Mutating a nanobody against a Capnocytophaga barstar domain protein

The target is a barstar (barnase inhibitor) domain-containing protein from Capnocytophaga.

Target sequence: MSTYIRKNALEFHVDLRNVNNERAFLSKMKETFALPDYFGYTLDGLDDCMQSLDWIEHQHVLAKFYHLDDLREHNEALYGEIRKSLDLYRTYWAGNPDPDKNVQFEY

Starting nanobody, numbered sequentially rather than by an antibody scheme: EVQLVESGGGQVETGGSLRLSCQASGSISSIGLVAWFRQRPGKEREFVATIFIGDGDATYGSSVKGRFTISRDNAKSTVYLQMNSLKPEDTAVYYCYAALDSGESWGQGTQVTVSS

The predicted pose of the binder on its target:
């Protein structure tokens, strides 16, 4: 993609330093991405939301996650859960499933 | 680096079956998940299926759910896509994809043609 398209990207920044459990992660995601009110605070519900992003009108979206590696040091199980979710979302959007929306993940 | 090589594509009649293979080589310990995508003529790539290498958990696109099965053979560093009840709209180039610790890898694609 060309440089000017990156200038139009909407960026979401998720700091994981104080995320200590699954509910805290889900709450941070709800707040950061303004997940719809029907979001029920489950990982399955998060997957559905992150694989649509239809309430976000921007054509180019960049989601950045910080300090994921720090989480591995004190909560390896939660790290594994979050990493699994992020890998799924990166993979889903790598195939350009919506011609009008490009979504990239950095973690 | 990871290299992915697809095989098993070909021509088949409507209702038929094919099994695609994706063999990984190189730094394969860095692979967390493998996916299949397809690109139909004149369309964008679309997600088909994914499998997590560690636990075998699988996810499917809605157009293939119930007809396609993704599986893994970690001893052979190979992921399979079993495609049953094929339809003409399944005609596409099928690409293998791997999500790595940092970055990704794509195969070169294998053609599947479903005749009516």

Every structure and every effect on binding described here is a computational prediction, not a measurement.

Trial 1. The nanobody's CDR2 changes from D to Q at position 57, where the aspartate lies against target K84 and forms a salt bridge with it. Predicted affinity falls, and the starting design remains the template. The variant cannot be placed reliably on the target. Glutamine is polar but neutral, so losing the charge pair is a likely cause.

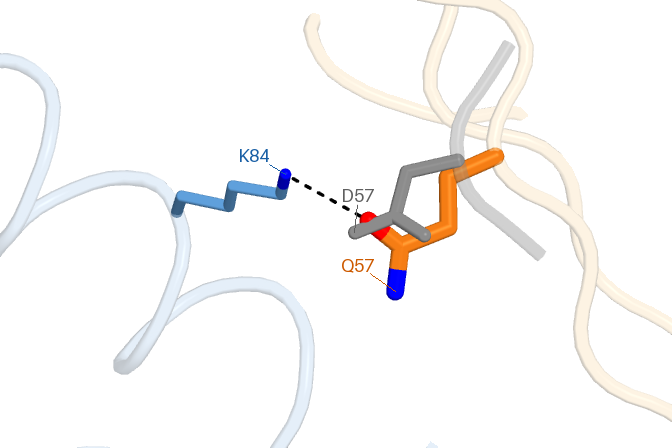
D to Q at position 57 beside target K84, with the old side chain gray, the new one orange and target residues blue. Each close-up shows one of several predicted models, with close polar atoms joined by dashes; the text follows the consensus of the predictions, so the two can differ.

Trial 2. Two mutations come together: A to V at position 35 in CDR1 and F to H at position 52 in CDR2. A35 only grazes target T91, while F52 rests on K84. The pair is computed to be strongly unfavorable, with no trustworthy binding geometry. Valine may crowd its site, or histidine may cover the lysine's hydrocarbon stem poorly, but the effects cannot be separated.

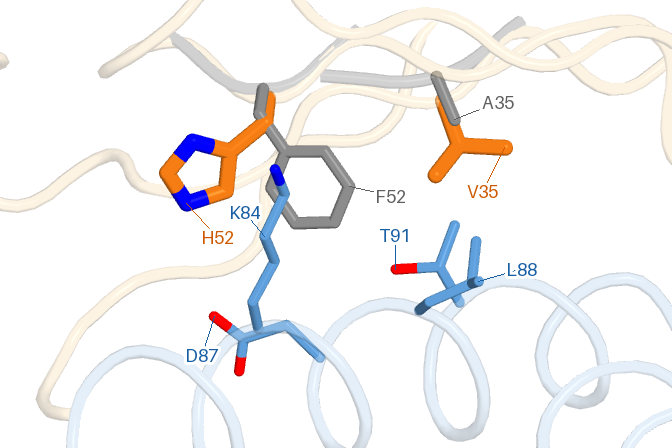
Nanobody V35 and H52, overlaid on the template's pose, with target K84, D87, L88 and T91.

Trial 3. In CDR3, the mutation is L to Y at position 100, a residue that hydrogen-bonds to target R90 through the backbone. This is expected to reduce affinity. The pose becomes uncertain, and since a backbone bond does not require leucine, the contacts offer no clear explanation.

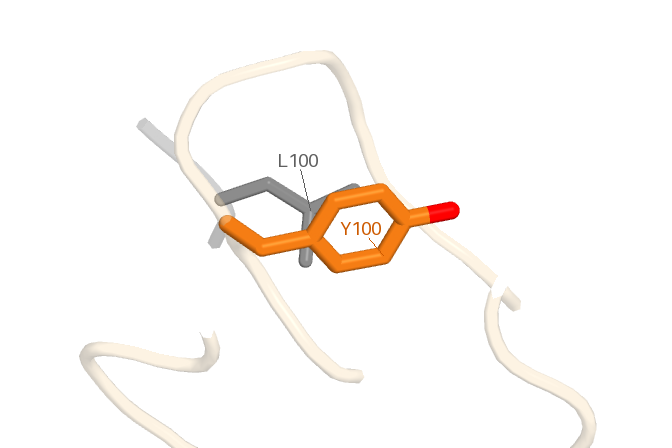
L to Y at position 100, with no target residue near enough to draw.

Trial 4. F to E at position 52 is combined with D to Y at position 57. Both original residues lean on target K84, and D57 also pairs with its charge. Predicted affinity falls sharply, and no dependable pose emerges. The variant still offers an acid and a ring, which suggests that their placement around the lysine matters, though either mutation could be responsible.

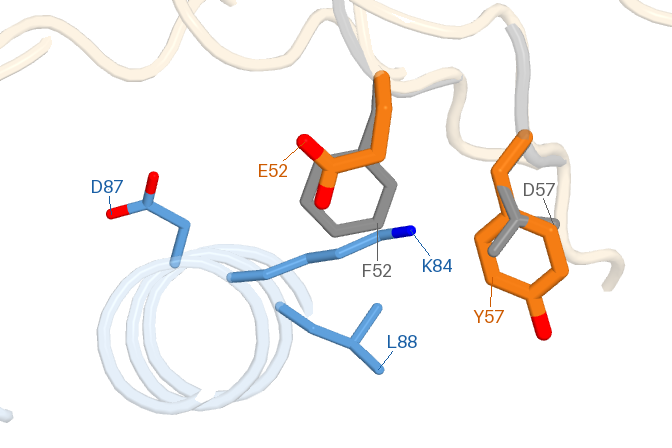
Nanobody E52 and Y57, overlaid on the template's pose, with target K84, D87 and L88.

Trial 5. The mutation is Y to W at position 97, where the CDR3 tyrosine sits against target T91 and A94. It is expected to reduce affinity greatly. The complex is too uncertain to read contacts from, but tryptophan's double ring may be too bulky to fit against these small helix residues.

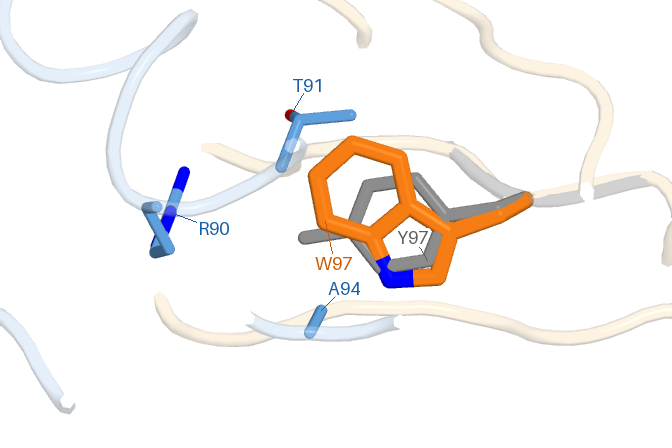
Y to W at position 97, overlaid on the template's pose, with target R90, T91 and A94.

Trial 6. CDR3 takes D to E at position 101, where the aspartate has a backbone hydrogen bond with target R83. Predicted affinity is essentially unchanged, so the template keeps D101. The glutamate preserves that bond and reaches target R72 for a salt bridge. An exposed charge pair may gain little over contact with water.

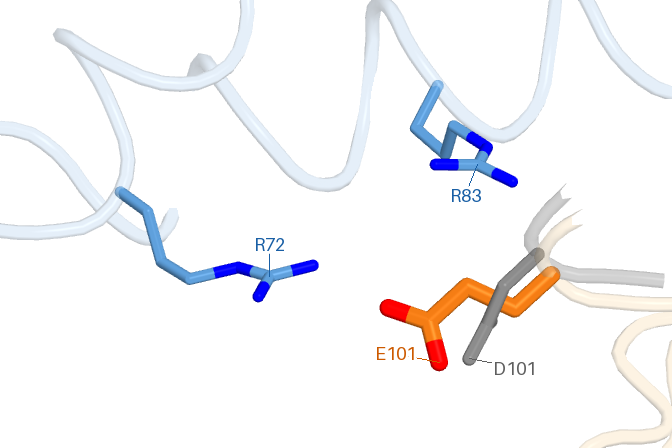
D to E at position 101, with target R72 and R83.

Trial 7. F to Y at position 52 adds a hydroxyl to the ring that rests on target K84. The mutation is computed to be unfavorable, and the variant's placement is unreliable. Taken with the earlier substitutions here, this suggests that the site prefers a plain nonpolar ring.

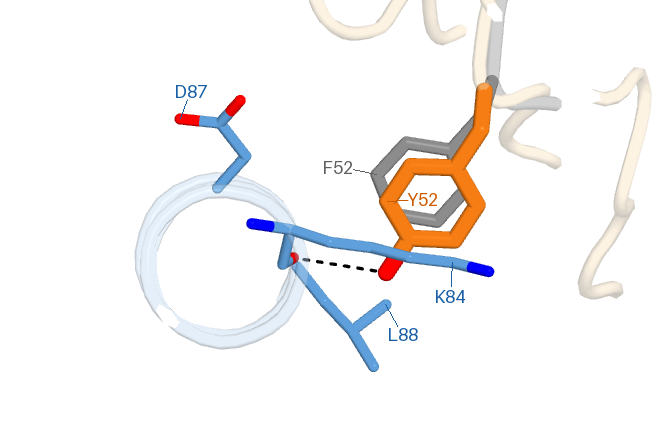
F to Y at position 52, with target K84, D87 and L88.

Trial 8. The mutation is D to Y at position 55, replacing another CDR2 aspartate that forms a salt bridge with target K84. Predicted affinity falls steeply. No credible pose is found, plausibly because a bulky neutral ring cannot replace the charge attraction.

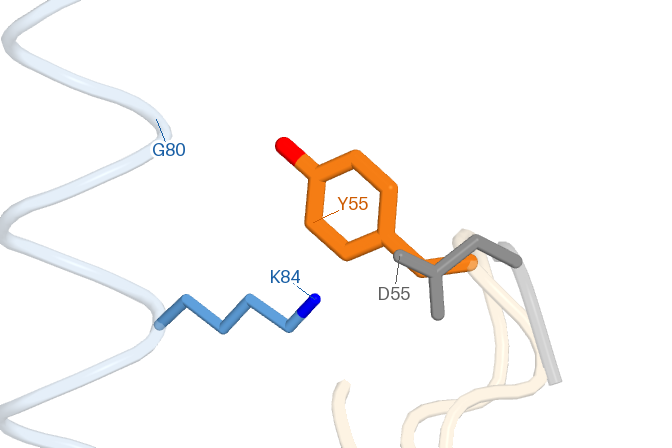
D to Y at position 55, overlaid on the template's pose, with target G80 and K84.

Trial 9. A to N at position 99 enlarges a CDR3 residue that just brushes target R90 and T91. The change is computed to be about neutral and is not kept. Asparagine hydrogen-bonds to R90, T91 and the backbone of D87, but these bonds may only repay the cost of stripping water from its amide.

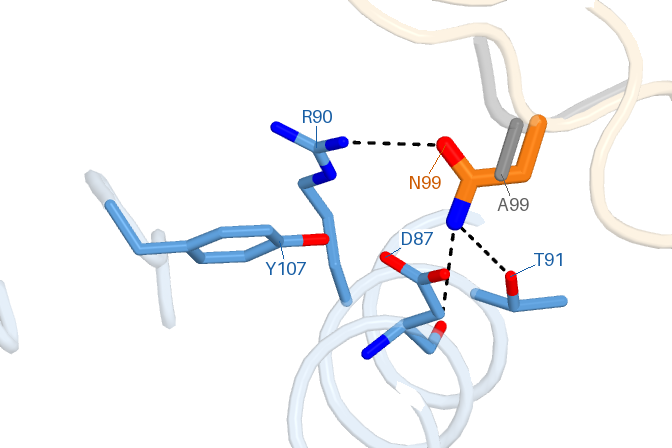
A to N at position 99, with target D87, R90, T91 and Y107.

Trial 10. G to N at position 32 puts a side chain on a CDR1 residue that has no consistent contact with the target. Predicted affinity rises, and this variant becomes the template. N32 hydrogen-bonds to target D87, whose carboxylate is a good acceptor for an amide. Replacing glycine may also steady the loop.

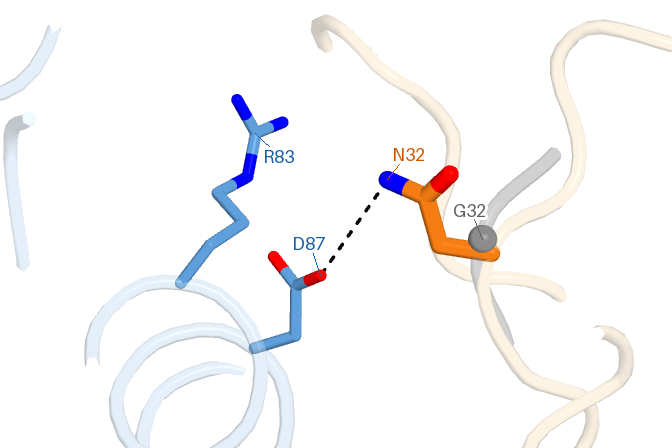
G to N at position 32, with target R83 and D87.

Trial 11. F to D at position 52 accompanies D to I at position 101. The phenylalanine lies on target K84, and the aspartate has a backbone hydrogen bond with R83. Together the mutations are expected to reduce affinity severely, and the pose is poorly defined. Losing the ring fits the other results at position 52, although I101 may contribute too.

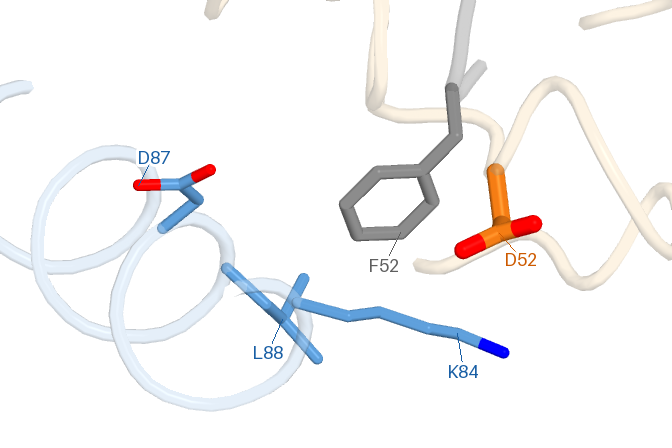
F to D at position 52, with target K84, D87 and L88.

Trial 12. L to I at position 100 moves the side-chain branch closer to the backbone, which hydrogen-bonds to target R90. Predicted affinity falls. That bond survives, but the one between nanobody N32 and target D87 disappears. Since tyrosine also fares poorly here, leucine may help indirectly by shaping the loops.

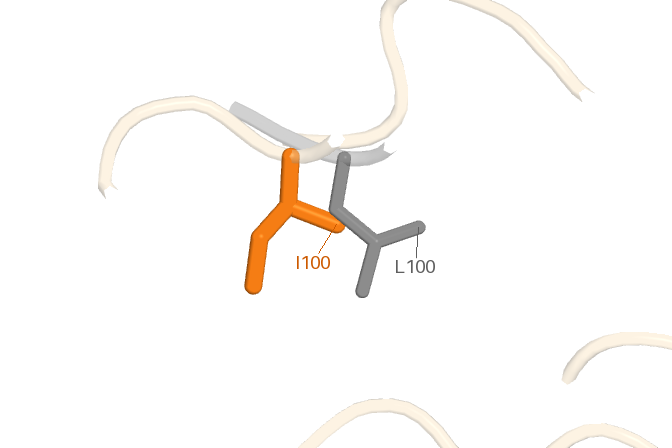
L to I at position 100, with no target residue within drawing range.

Trial 13. The mutation is A to L at position 99, where alanine makes only glancing contact with target R90 and T91. It is computed to be favorable and joins N32 in the template. Leucine settles against D87 and R90, while the backbone hydrogen bonds of nanobody L100, D101 and G103 are lost. Covering the carbon portions of those charged side chains, without asparagine's cost in shedding water, may outweigh the loss.

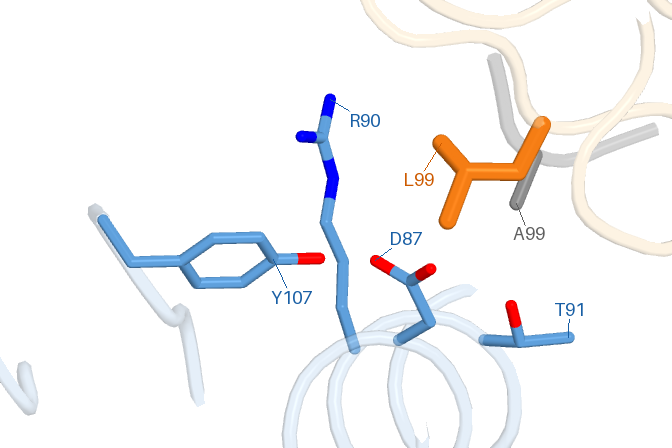
A to L at position 99, with target D87, R90, T91 and Y107.

Trial 14. CDR1 changes from I to T at position 28, which has no persistent contact with the target. Predicted affinity hardly moves, and I28 stays. Threonine makes no lasting contact either, as would be expected for a position outside the interface.

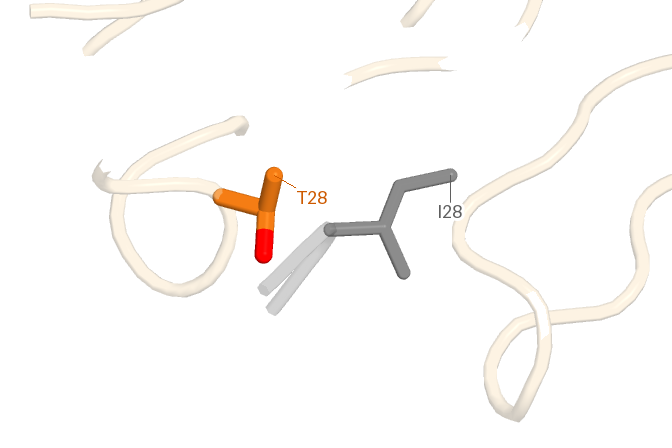
I to T at position 28, with the old nanobody overlaid on the new pose and no target residue close enough to draw.

Trial 15. L to M at position 33 alters a CDR1 residue nestled against target D87 and T91. The mutation is expected to reduce affinity. Methionine keeps those contacts and reaches L88, but nanobody framework residue F37 loses touch with target A94. The longer, more flexible chain may shift how the nanobody sits on the helix.

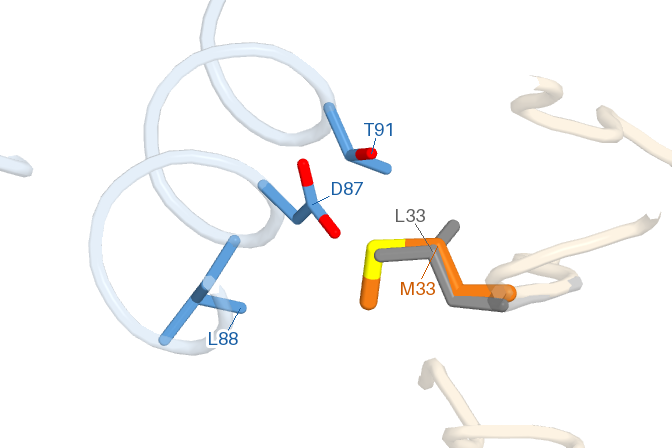
L to M at position 33, with target D87, L88 and T91.

Trial 16. D to E at position 57 comes with L to D at position 99. In the template, D57 forms a salt bridge with target K84, and L99 lies against D87 and R90. The combination is computed to make little difference and is not carried forward. E57 keeps the salt bridge, while D99 pairs with R90 but sits near the like charge of D87, so attraction and repulsion may offset each other. Elsewhere, nanobody W106 gains contact with target G95, and F37 loses A94.

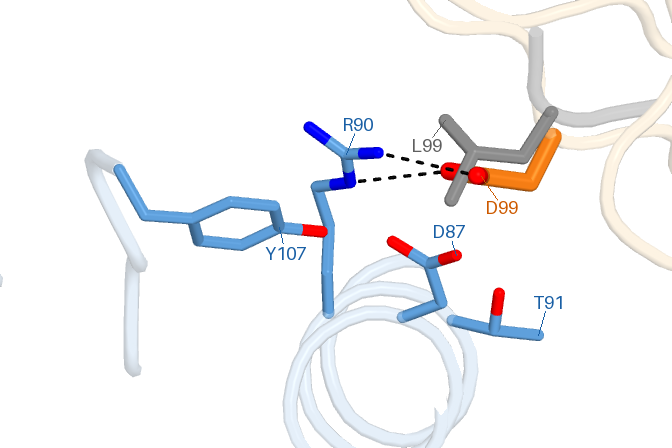
L to D at position 99, with target D87, R90, T91 and Y107.

Trial 17. D to Y at position 55 is tried again, now in the template carrying N32 and L99, where D55 still pairs with target K84. Predicted affinity falls, though less steeply than in trial 8. This time the tyrosine is modelled lying against K84, which suggests that ring contact is a poor substitute for the salt bridge.

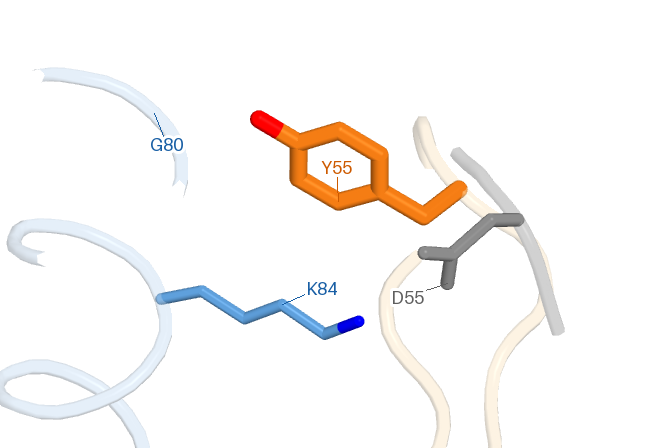
D to Y at position 55, with target G80 and K84.

Trial 18. V to I at position 34 in CDR1 is paired with Y to F at position 97 in CDR3. V34 has no steady hold on the target, and Y97 now touches only T91. The pair is expected to enhance affinity, and both enter the template. I34 stays out of contact, while F97 meets T91 and A94. Nanobody L100, D101 and G103 gain backbone hydrogen bonds to R90, though F37 loses A94. Removing the hydroxyl may seat the ring better, or isoleucine may help from within the fold; neither is tested alone.

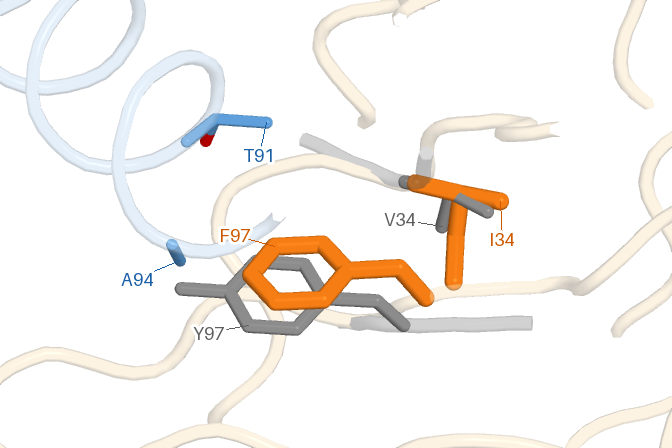
Y to F at position 97 and V to I at position 34, with target T91 and A94.

Trial 19. F to I at position 97 replaces the ring lying on target T91 and A94 with a branched aliphatic chain. This is computed to be unfavorable, so F97 stays. Isoleucine merely skims G95, and the backbone bond from nanobody G103 to R90 is lost. Nanobody F37 and E104 gain contacts with Y92 and A94, respectively, which apparently cannot make up for the missing flat ring.

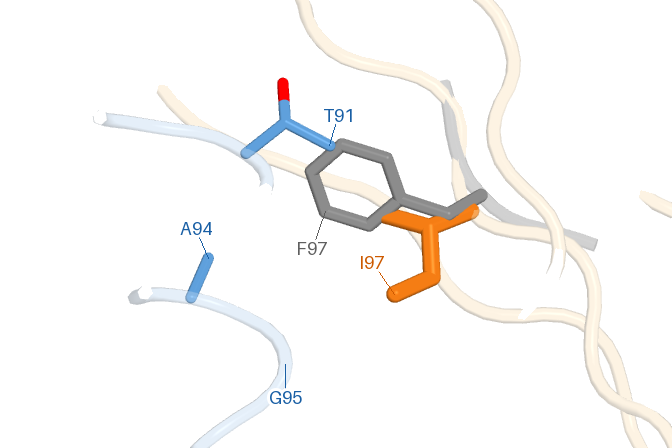
F to I at position 97, with target T91, A94 and G95.

The best design overall comes from trial 18 and carries N32, I34, F97 and L99. Its predicted affinity is far higher than that of the starting nanobody, and its interface is modelled with confidence.

Final sequence: EVQLVESGGGQVETGGSLRLSCQASGSISSINLIAWFRQRPGKEREFVATIFIGDGDATYGSSVKGRFTISRDNAKSTVYLQMNSLKPEDTAVYYCFALLDSGESWGQGTQVTVSS

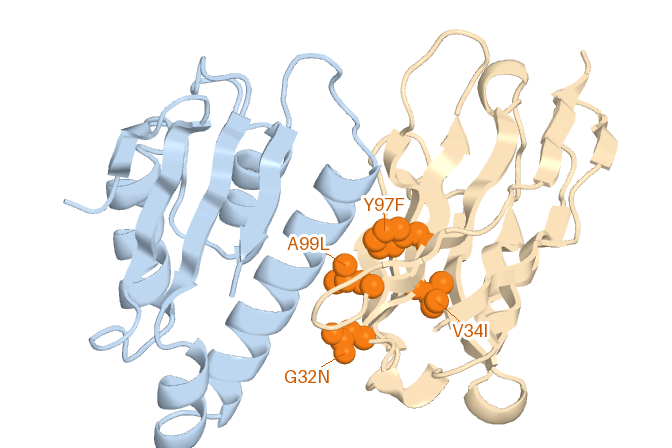
The whole final complex, with the target pale blue, the nanobody pale orange and the side chains that differ from the start as orange spheres.

The predictions favor a binder that covers the target's helical stretch from R83 to G95. Target K84 calls for acids at nanobody positions 55 and 57, with phenylalanine at 52. Around target D87, R90 and T91, leucine is preferred at nanobody positions 33 and 99. Asparagine is favored over glycine at 32, although its bond to D87 is not among the final design's contacts. Target T91 and A94 suit a single aromatic ring at 97, with phenylalanine, alongside I34, doing best.

In the final model, nanobody L100, D101 and G103 hold target R90 through backbone hydrogen bonds, and D101 forms a salt bridge with R83. The framework, left unmutated, completes the interface: F37 on target T91 and G95, F47 on Y92, R45 and W106 on G95, and E44 on P99.

The predictions argue against removing either acid near K84, putting polar groups at 52, using tryptophan or isoleucine at 97, lengthening L33 to methionine, or replacing L100 with tyrosine or isoleucine. They also caution against judging a mutation by its new contacts alone, since the added polar bonds of N99 and E101 bring no computed gain.